User: A lone tyrosine sits among the lysines, leucines and acidic residues of a largely helical site on Diazepam-binding inhibitor-like 5. How does this nanobody meet that surface?

Target: MFLTLHPPAFSAGHHLERAEGPSLSTPMCQVEFEMACAAIKQLKGPVSDQEKLLVYSYYKQATQGDCNIPAPPATDLKAKAKWEAWNENKGMSKMDAMRIYIAKVEELKKNEAG

Starting nanobody: QVQLQESGGGLVQAGGSLRLSCTTSGFTSSPAAKSWFRQAPGEEREFVGAIWSIGGSTDYADSVKGRFTISRDNAKNTFYLQMNSLKTEDTAVYYCAALKLSFDFLDDDDTYWGQGTQVTVSS

Predicted complex (target, then binder):
Amino acid sequence: MFLTLHPPAFSAGHHLERAEGPSLSTPMCQVEFEMACAAIKQLKGPVSDQEKLLVYSYYKQATQGDCNIPAPPATDLKAKAKWEAWNENKGMSKMDAMRIYIAKVEELKKNEAG
Amino acid sequence: QVQLQESGGGLVQAGGSLRLSCTTSGFTSSPAAKSWFRQAPGEEREFVGAIWSIGGSTDYADSVKGRFTISRDNAKNTFYLQMNSLKTEDTAVYYCAALKLSFDFLDDDDTYWGQGTQVTVSS
């Protein structure tokens, strides 16, 4: 979403810092993503390890793109499990990962509420 | 109380086969990783293999590739190590392990270990 609305150059007067009007220096998807990141830290209900890894993987894809580090040794179970989850999303655009992350966090919030 | 219990160890002749089981209890949901390690006397604990919850891929130590296979039966809360073409160097205490994650993925995530089961491969 925000990639199709090329953010204005800061020097062109369309800065998020200035809170300029509809030029949308920060796309709505980016704002929702940041809110989802804050919300996930406040969840109190049970979340399965598979769901934790999925949330992690979409976060990494959204913020860093395709997994670009070597696989850690499998003896490091935590690092390897996280790497496998991130690497599974190879090819997914940052924007799509962001949308999926937002949707997943909303799903988890609804499950907590019951 | 999370617990892991290995079973199926014993004495077997070289070239033989053995299946180890790891029964889990007390987990509220499936662990992020399920793995096997082994330790021979006087040596450090060695990775044998793992199955990862995301993607379903497996990894094995080079010394056991093609001979050992990890599988799972979630209905029985059990995962397995099928050991074929056993060699005397496979003699060790085998441990199962399972990784549970904290939500923020801090270094204090829990890896739970079984007590170990002896596998002895005689020539």

Reply: Every structure and binding effect here is computed, and none is measured. Numbering runs sequentially along each chain, without an antibody scheme.

That tyrosine, target Y56, lies against F105 of the binder's CDR3. In the same loop, L101 grips target D49, K52 and L53, while K100 pairs with target D49, and D107 and D109 with target K78. In CDR2, W52 covers target A74, L77, K80, A81 and E84.

User: Trial 1 mutates the binder with S29Y, S30H, F103W and F105W. What happens?

Reply: Predicted affinity falls. Binder F103 rests on target L43 and V47, and F105 on target K52 and Y56. Tryptophans may be too bulky there, but the mutant cannot be placed reliably, and the CDR1 mutations could also matter. The start remains the running best.

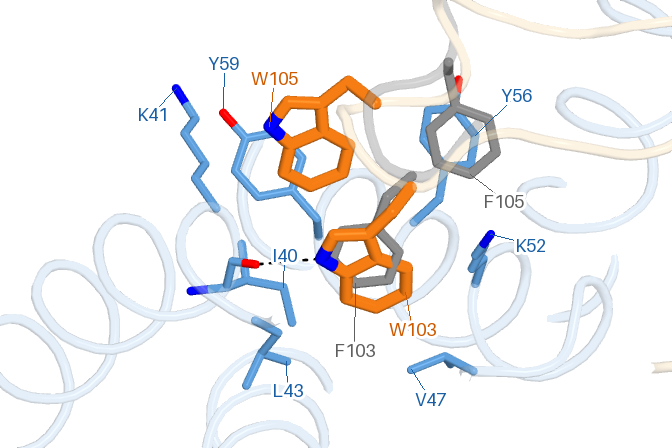
F103W and F105W near target L43, V47, K52 and Y56, with old side chains gray, new ones orange and target residues blue. Only one of the repeated predictions is pictured each time, with dashes for its possible hydrogen bonds; some don't hold up in repeat predictions, and the text doesn't count them.

User: What about trial 2, with I54T, S57R, L101Y and F103W?

Reply: It ranks worse. Binder I54 and L101 both touch target L53, and binder S57 hydrogen bonds to target E84. The mutations alter size or polarity at all these contacts, but the new geometry is too uncertain to single out a cause.

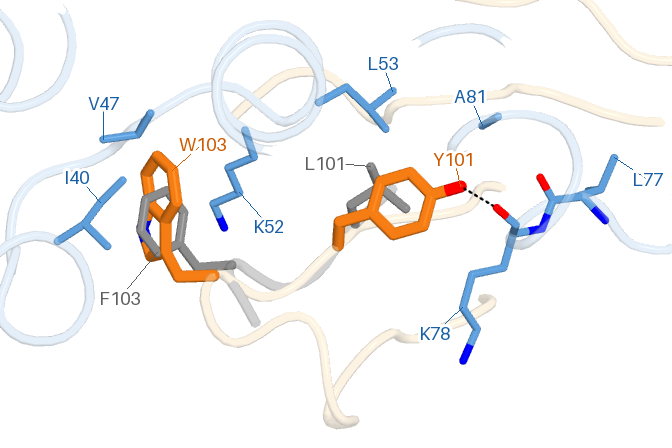
L101Y and F103W beside target V47, K52 and L53.

User: Trial 3 pairs S102G with F103R in CDR3.

Reply: The calculation favors this pair. Binder S102 only grazes target K52, whereas G102 forms a backbone hydrogen bond to it, perhaps because glycine lets the loop turn more freely. R103 gives up the packing on target L43 and V47, so that patch appears dispensable. Both mutations carry forward.

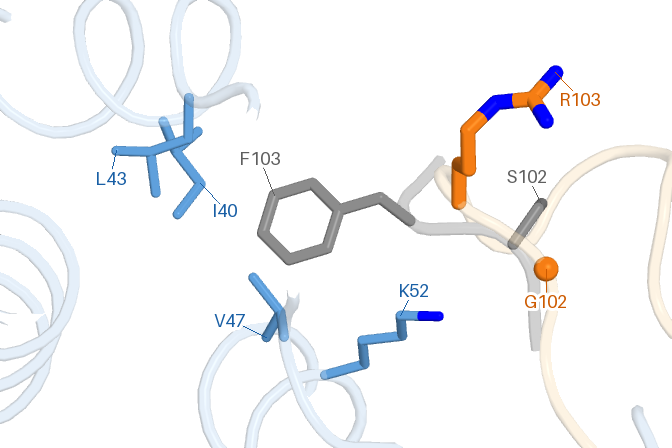
S102G and F103R near target L43, V47 and K52.

User: How do A32V and I54V fare in trial 4?

Reply: Predicted affinity decreases. Binder A32 in CDR1 makes a backbone hydrogen bond to target D49, and I54 in CDR2 reaches target L53, L54 and A85. Valine could crowd the first spot or underfill the second, though no dependable structure confirms either.

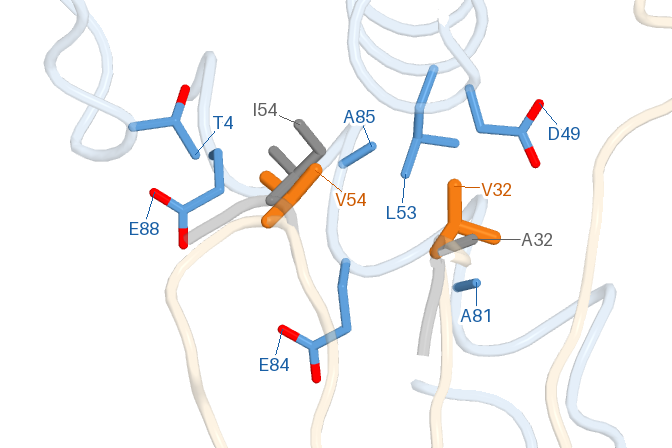
A32V and I54V with target D49, L53 and A85.

User: Trial 5 combines S29Q, I54H, L106W and D109E.

Reply: This ranks far worse. Histidine brings a polar ring to the partly greasy patch around target L53 and L54, while binder L106 and D109, which both bond to target K78, become larger. With the binding mode unresolved, the loss belongs to the set as a whole.

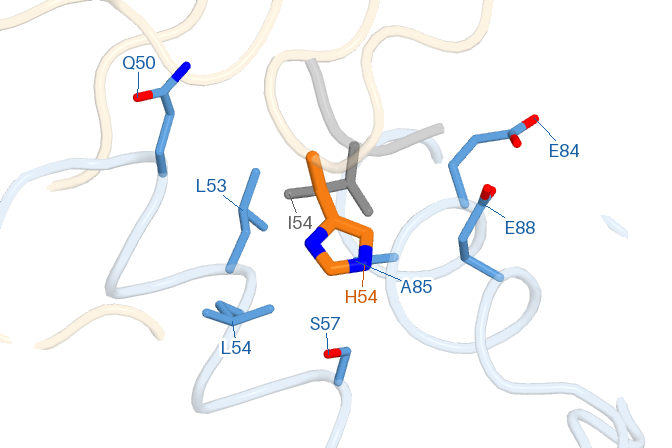
I54H among target Q50, L53, L54, A85 and E88.

User: And trial 6, with S30K, L101K, G102D and R103D?

Reply: Predicted affinity falls sharply. Binder L101 lies against target D49, K52 and L53, where a lysine's charge may be costly to bury. Replacing G102 could also strain the turn that bonds to target K52. Both are inferences, since the mutant has no trustworthy placement.

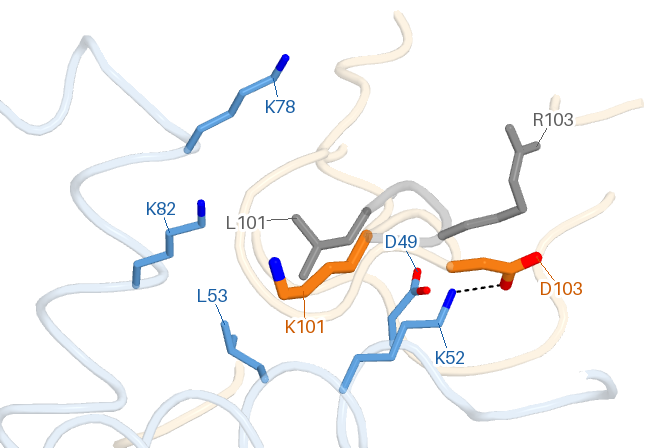
L101K and R103D near target D49, K52 and L53.

User: Trial 7 brings I54L, G55T, L106G and D109Y.

Reply: Predicted affinity rises. Binder G55 hardly reaches target E88, but T55 lies against target E84 and E88 and hydrogen bonds to E84, a natural role for a small hydroxyl side chain. Binder L54 keeps the nonpolar contacts with target L53, L54 and A85 while leaving Q50 and E88.

In CDR3, G106 loses the backbone bond to target K78, and Y109 keeps packing against that lysine without the salt bridge. The CDR2 gains plausibly outweigh these losses. All four mutations join the running best.

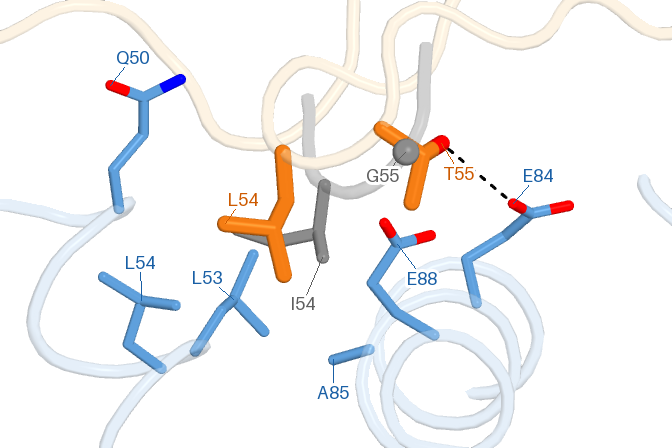
I54L and G55T against target L53, L54, E84, A85 and E88.

User: What follows from W52K, L101F, R103N and D107G in trial 8?

Reply: The calculation strongly disfavors them. The binder loses the broad W52 ring that spans target A74 to E84, along with the D107 charge that pairs with target K78. Either could hurt, but where the new side chains settle is unclear.

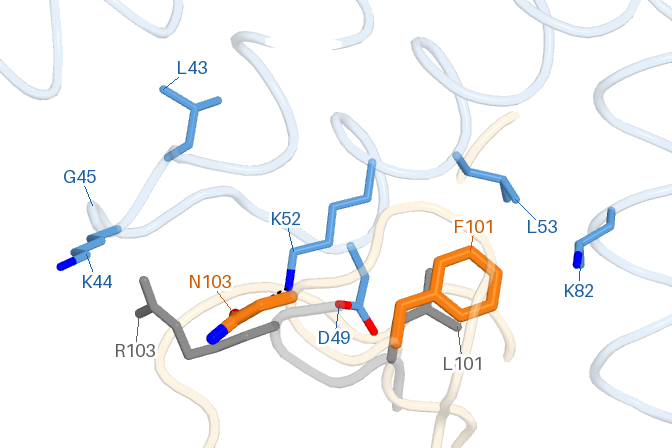
L101F and R103N near target D49, K52 and L53.

User: Trial 9 has S30R, W52V, R103Y and Y109W.

Reply: It ranks far worse. Contacts do appear: binder R30 hydrogen bonds to target Q50, Y103 leans on target K52, and W109 spreads over target L53, Y56, K78 and K82. Yet of the old tryptophan's partners, V52 retains only target E84, and binder K100 stops packing on target D49. Added contacts elsewhere seem unable to replace that coverage.

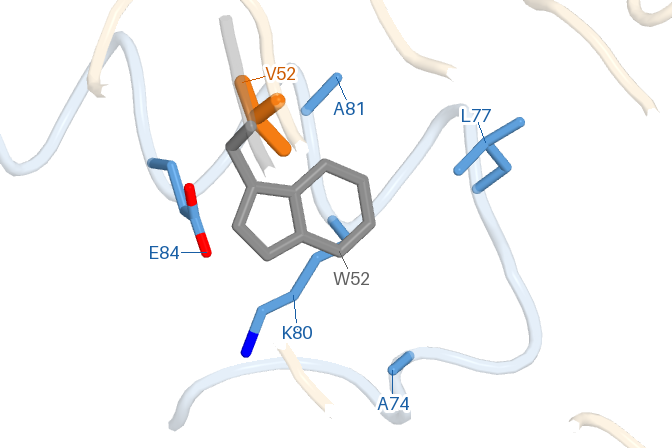
W52V facing target A74, L77, K80, A81 and E84.

User: How about S30R, T55R and D59V in trial 10?

Reply: There is a large decrease in predicted affinity. Arginine looks suited to target E84 and E88, but it replaces the binder threonine already fitted there. D59V also removes a salt bridge to target K80. The modelled complex is too uncertain to separate these effects.

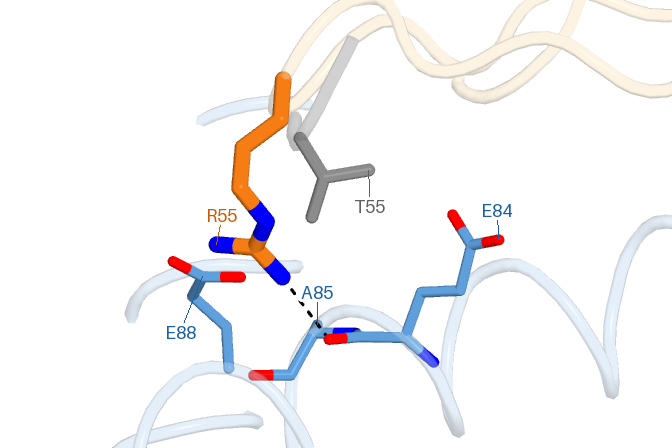
T55R beside target E84, A85 and E88.

User: Trial 11 makes W52R, S57T, F105L and G106L.

Reply: Predicted affinity falls steeply. Binder R52 gains a salt bridge to target E84, but loses target A74 and L77 and puts positive charge near target K80. Binder L105 keeps target K52 while losing I40 and V55. T57 retains its hydrogen bond and L106 gains target Y56 and K82, so the lost aromatic packing is the likelier cause.

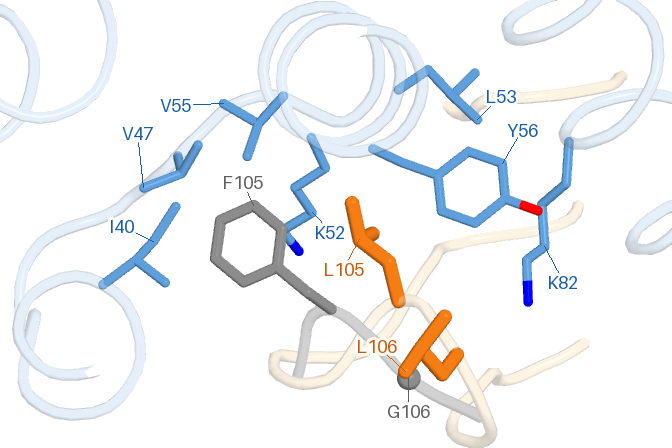
F105L and G106L near target I40, K52, V55, Y56 and K82.

User: What do S35M, S57N and K100D do in trial 12?

Reply: The design ranks worse. Binder M35 still touches target L77, and N57 still hydrogen bonds to target E84. The clearest change is K100D, which turns a salt bridge with target D49 into a close pair of negative charges that probably repel.

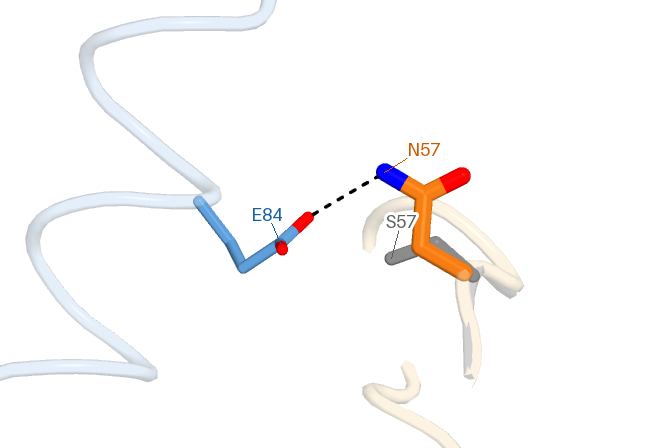
S57N next to target E84.

User: Trial 13 introduces P31K, W52Y, S57A and G102W.

Reply: It is heavily disfavored by the calculation. Tyrosine offers less surface than binder W52, alanine lacks the hydroxyl S57 can offer target E84, and tryptophan replaces the flexible glycine beside target K52. No clear binding arrangement emerges to show which matters most.

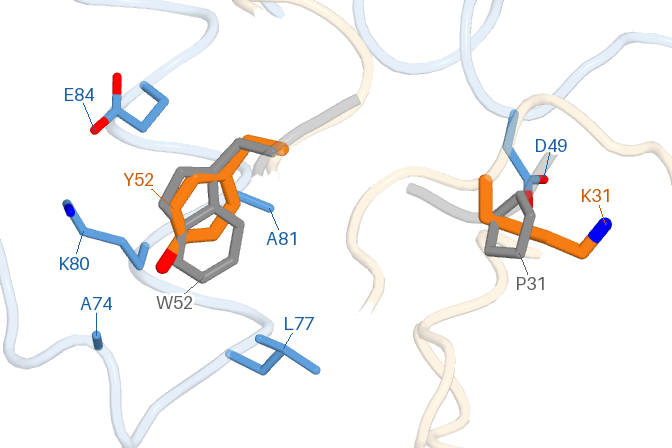
W52Y and P31K with target D49, L77, K80 and E84.

User: And T55G, K100R and R103L in trial 14?

Reply: Predicted affinity decreases. Returning binder position 55 to glycine removes its hydrogen bond and packing with target E84. R100 stays positive yet loses the salt bridge to target D49, suggesting that shape matters as well as charge. L103, like the arginine before it, only brushes target K52.

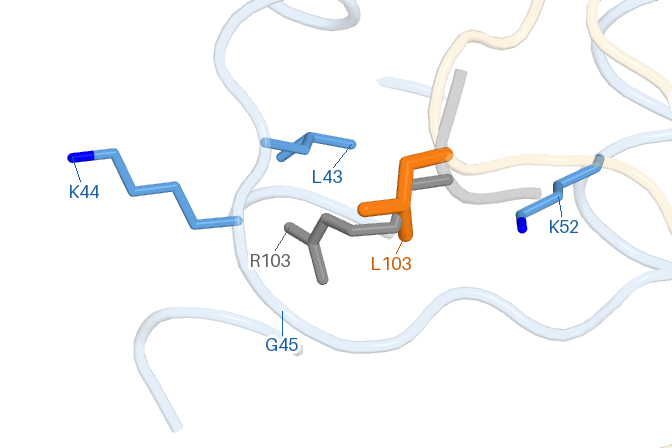
R103L near target L43, K44, G45 and K52.

User: Trial 15 puts K100R together with S29L and G102Q.

Reply: This ranks worse too. Binder R100 touches target D49 but again forms no salt bridge. L29 gains target V47 while losing the serine's hydrogen bond to the target D49 backbone. Q102 keeps the backbone bond to target K52, so that bond does not strictly require glycine.

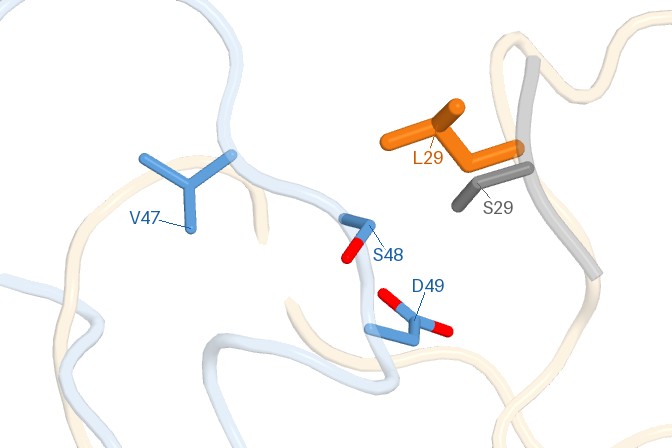
S29L beside target V47, S48 and D49.

User: What comes of S29T, A50L, T55H and G102E in trial 16?

Reply: Predicted affinity falls a long way. Histidine may fit poorly where binder T55 meets target E84 and E88. Binder A50 has no consistent target contact, so leucine there might disturb CDR2 itself. Without a reliable pose, the cause stays open.

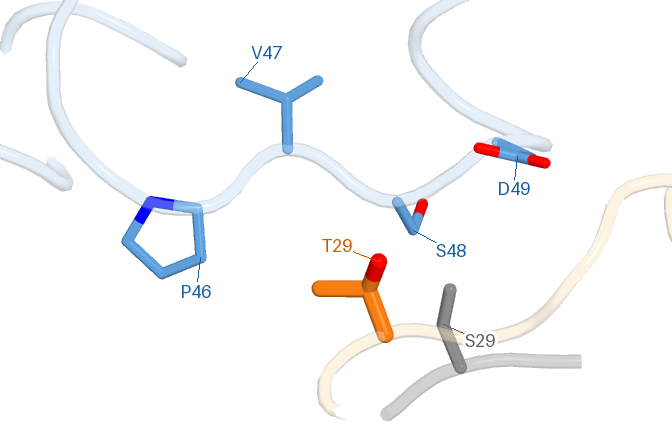
S29T near target P46, V47, S48 and D49.

User: Trial 17 is R103L with D107G.

Reply: The calculation disfavors the pair. Binder position 103 remains at the fringe of target K52, whereas G107 loses both packing and a salt bridge with target K78. That loss is the likelier explanation, though binder K100 also ends up near the like charge of target K52.

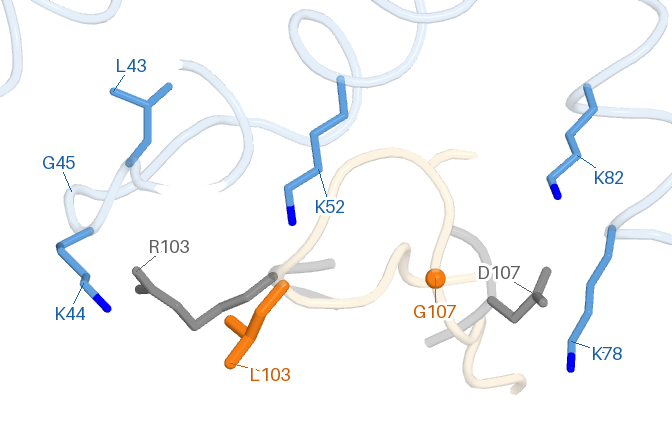
D107G and R103L with target K52, K78 and K82.

User: Trial 18 changes CDR3 with F105I, G106D and T111I.

Reply: Predicted affinity increases. Binder F105 lies on target I40, K52 and V55 in the running best, while I105 sits against target L53, Y56 and K82. D106 forms a salt bridge with that same K82, which glycine scarcely reaches. Nonpolar packing beside a charge pair plausibly suits lysine's long chain and charged tip. I111, like the threonine, only skims target L77. All three mutations carry forward.

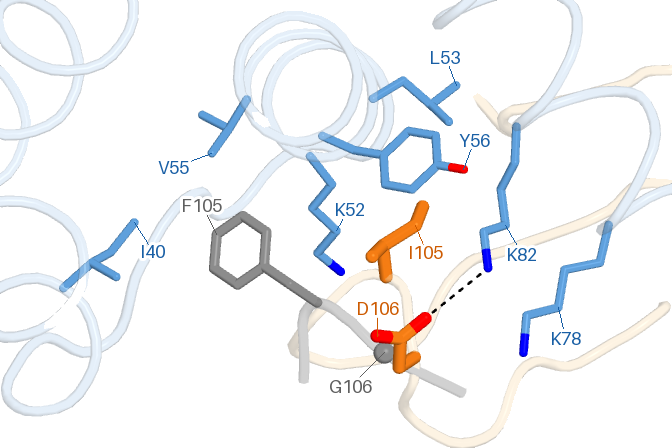
F105I and G106D among target I40, K52, L53, Y56 and K82.

User: How do S29T and W52F fare in trial 19?

Reply: They rank worse. Binder T29 preserves the contact with target S48. F52 holds target L77, K80, A81 and E84 but no longer reaches A74, suggesting that tryptophan's larger ring is useful, although it is not changed alone.

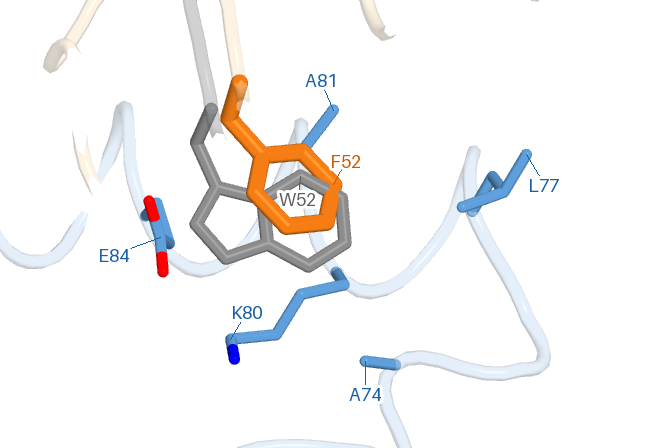
W52F against target A74, L77, K80, A81 and E84.

User: Which design is best overall?

Reply: The design from trial 18, which ranks far better than the start and has a confidently predicted interface. Relative to the start, it carries I54L, G55T, S102G, F103R, F105I, L106D, D109Y and T111I.

Final nanobody: QVQLQESGGGLVQAGGSLRLSCTTSGFTSSPAAKSWFRQAPGEEREFVGAIWSLTGSTDYADSVKGRFTISRDNAKNTFYLQMNSLKTEDTAVYYCAALKLGRDIDDDYDIYWGQGTQVTVSS

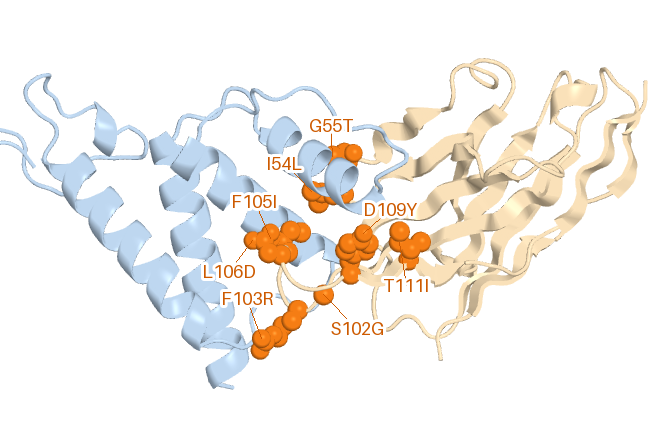
The final complex, with the target pale blue, the binder pale orange and side chains that differ from the start as orange spheres.

User: What does this target want from a binder?

Reply: The predictions favor fitted nonpolar contacts bordered by matching charges, though grouped mutations make each position's preference an inference. In CDR2, they favor tryptophan at 52 across target A74 to E84, leucine at 54 on the target's L53 and L54, small hydroxyl residues at 55 and 57 for target E84, and aspartate at 59 for target K80.

In CDR3, they favor lysine at 100 for target D49, leucine at 101 and glycine at 102 beside target K52, isoleucine at 105 on target Y56, and aspartate at 106 for target K82. Binder A32 holds target D49, L99 covers target L77 and K78, and Y109 also rests on K78.

The predictions argue against replacing W52, putting an acid or even arginine at 100, exchanging T55 for glycine or a bulky residue, and adding large side chains at the expense of contacts that already fit.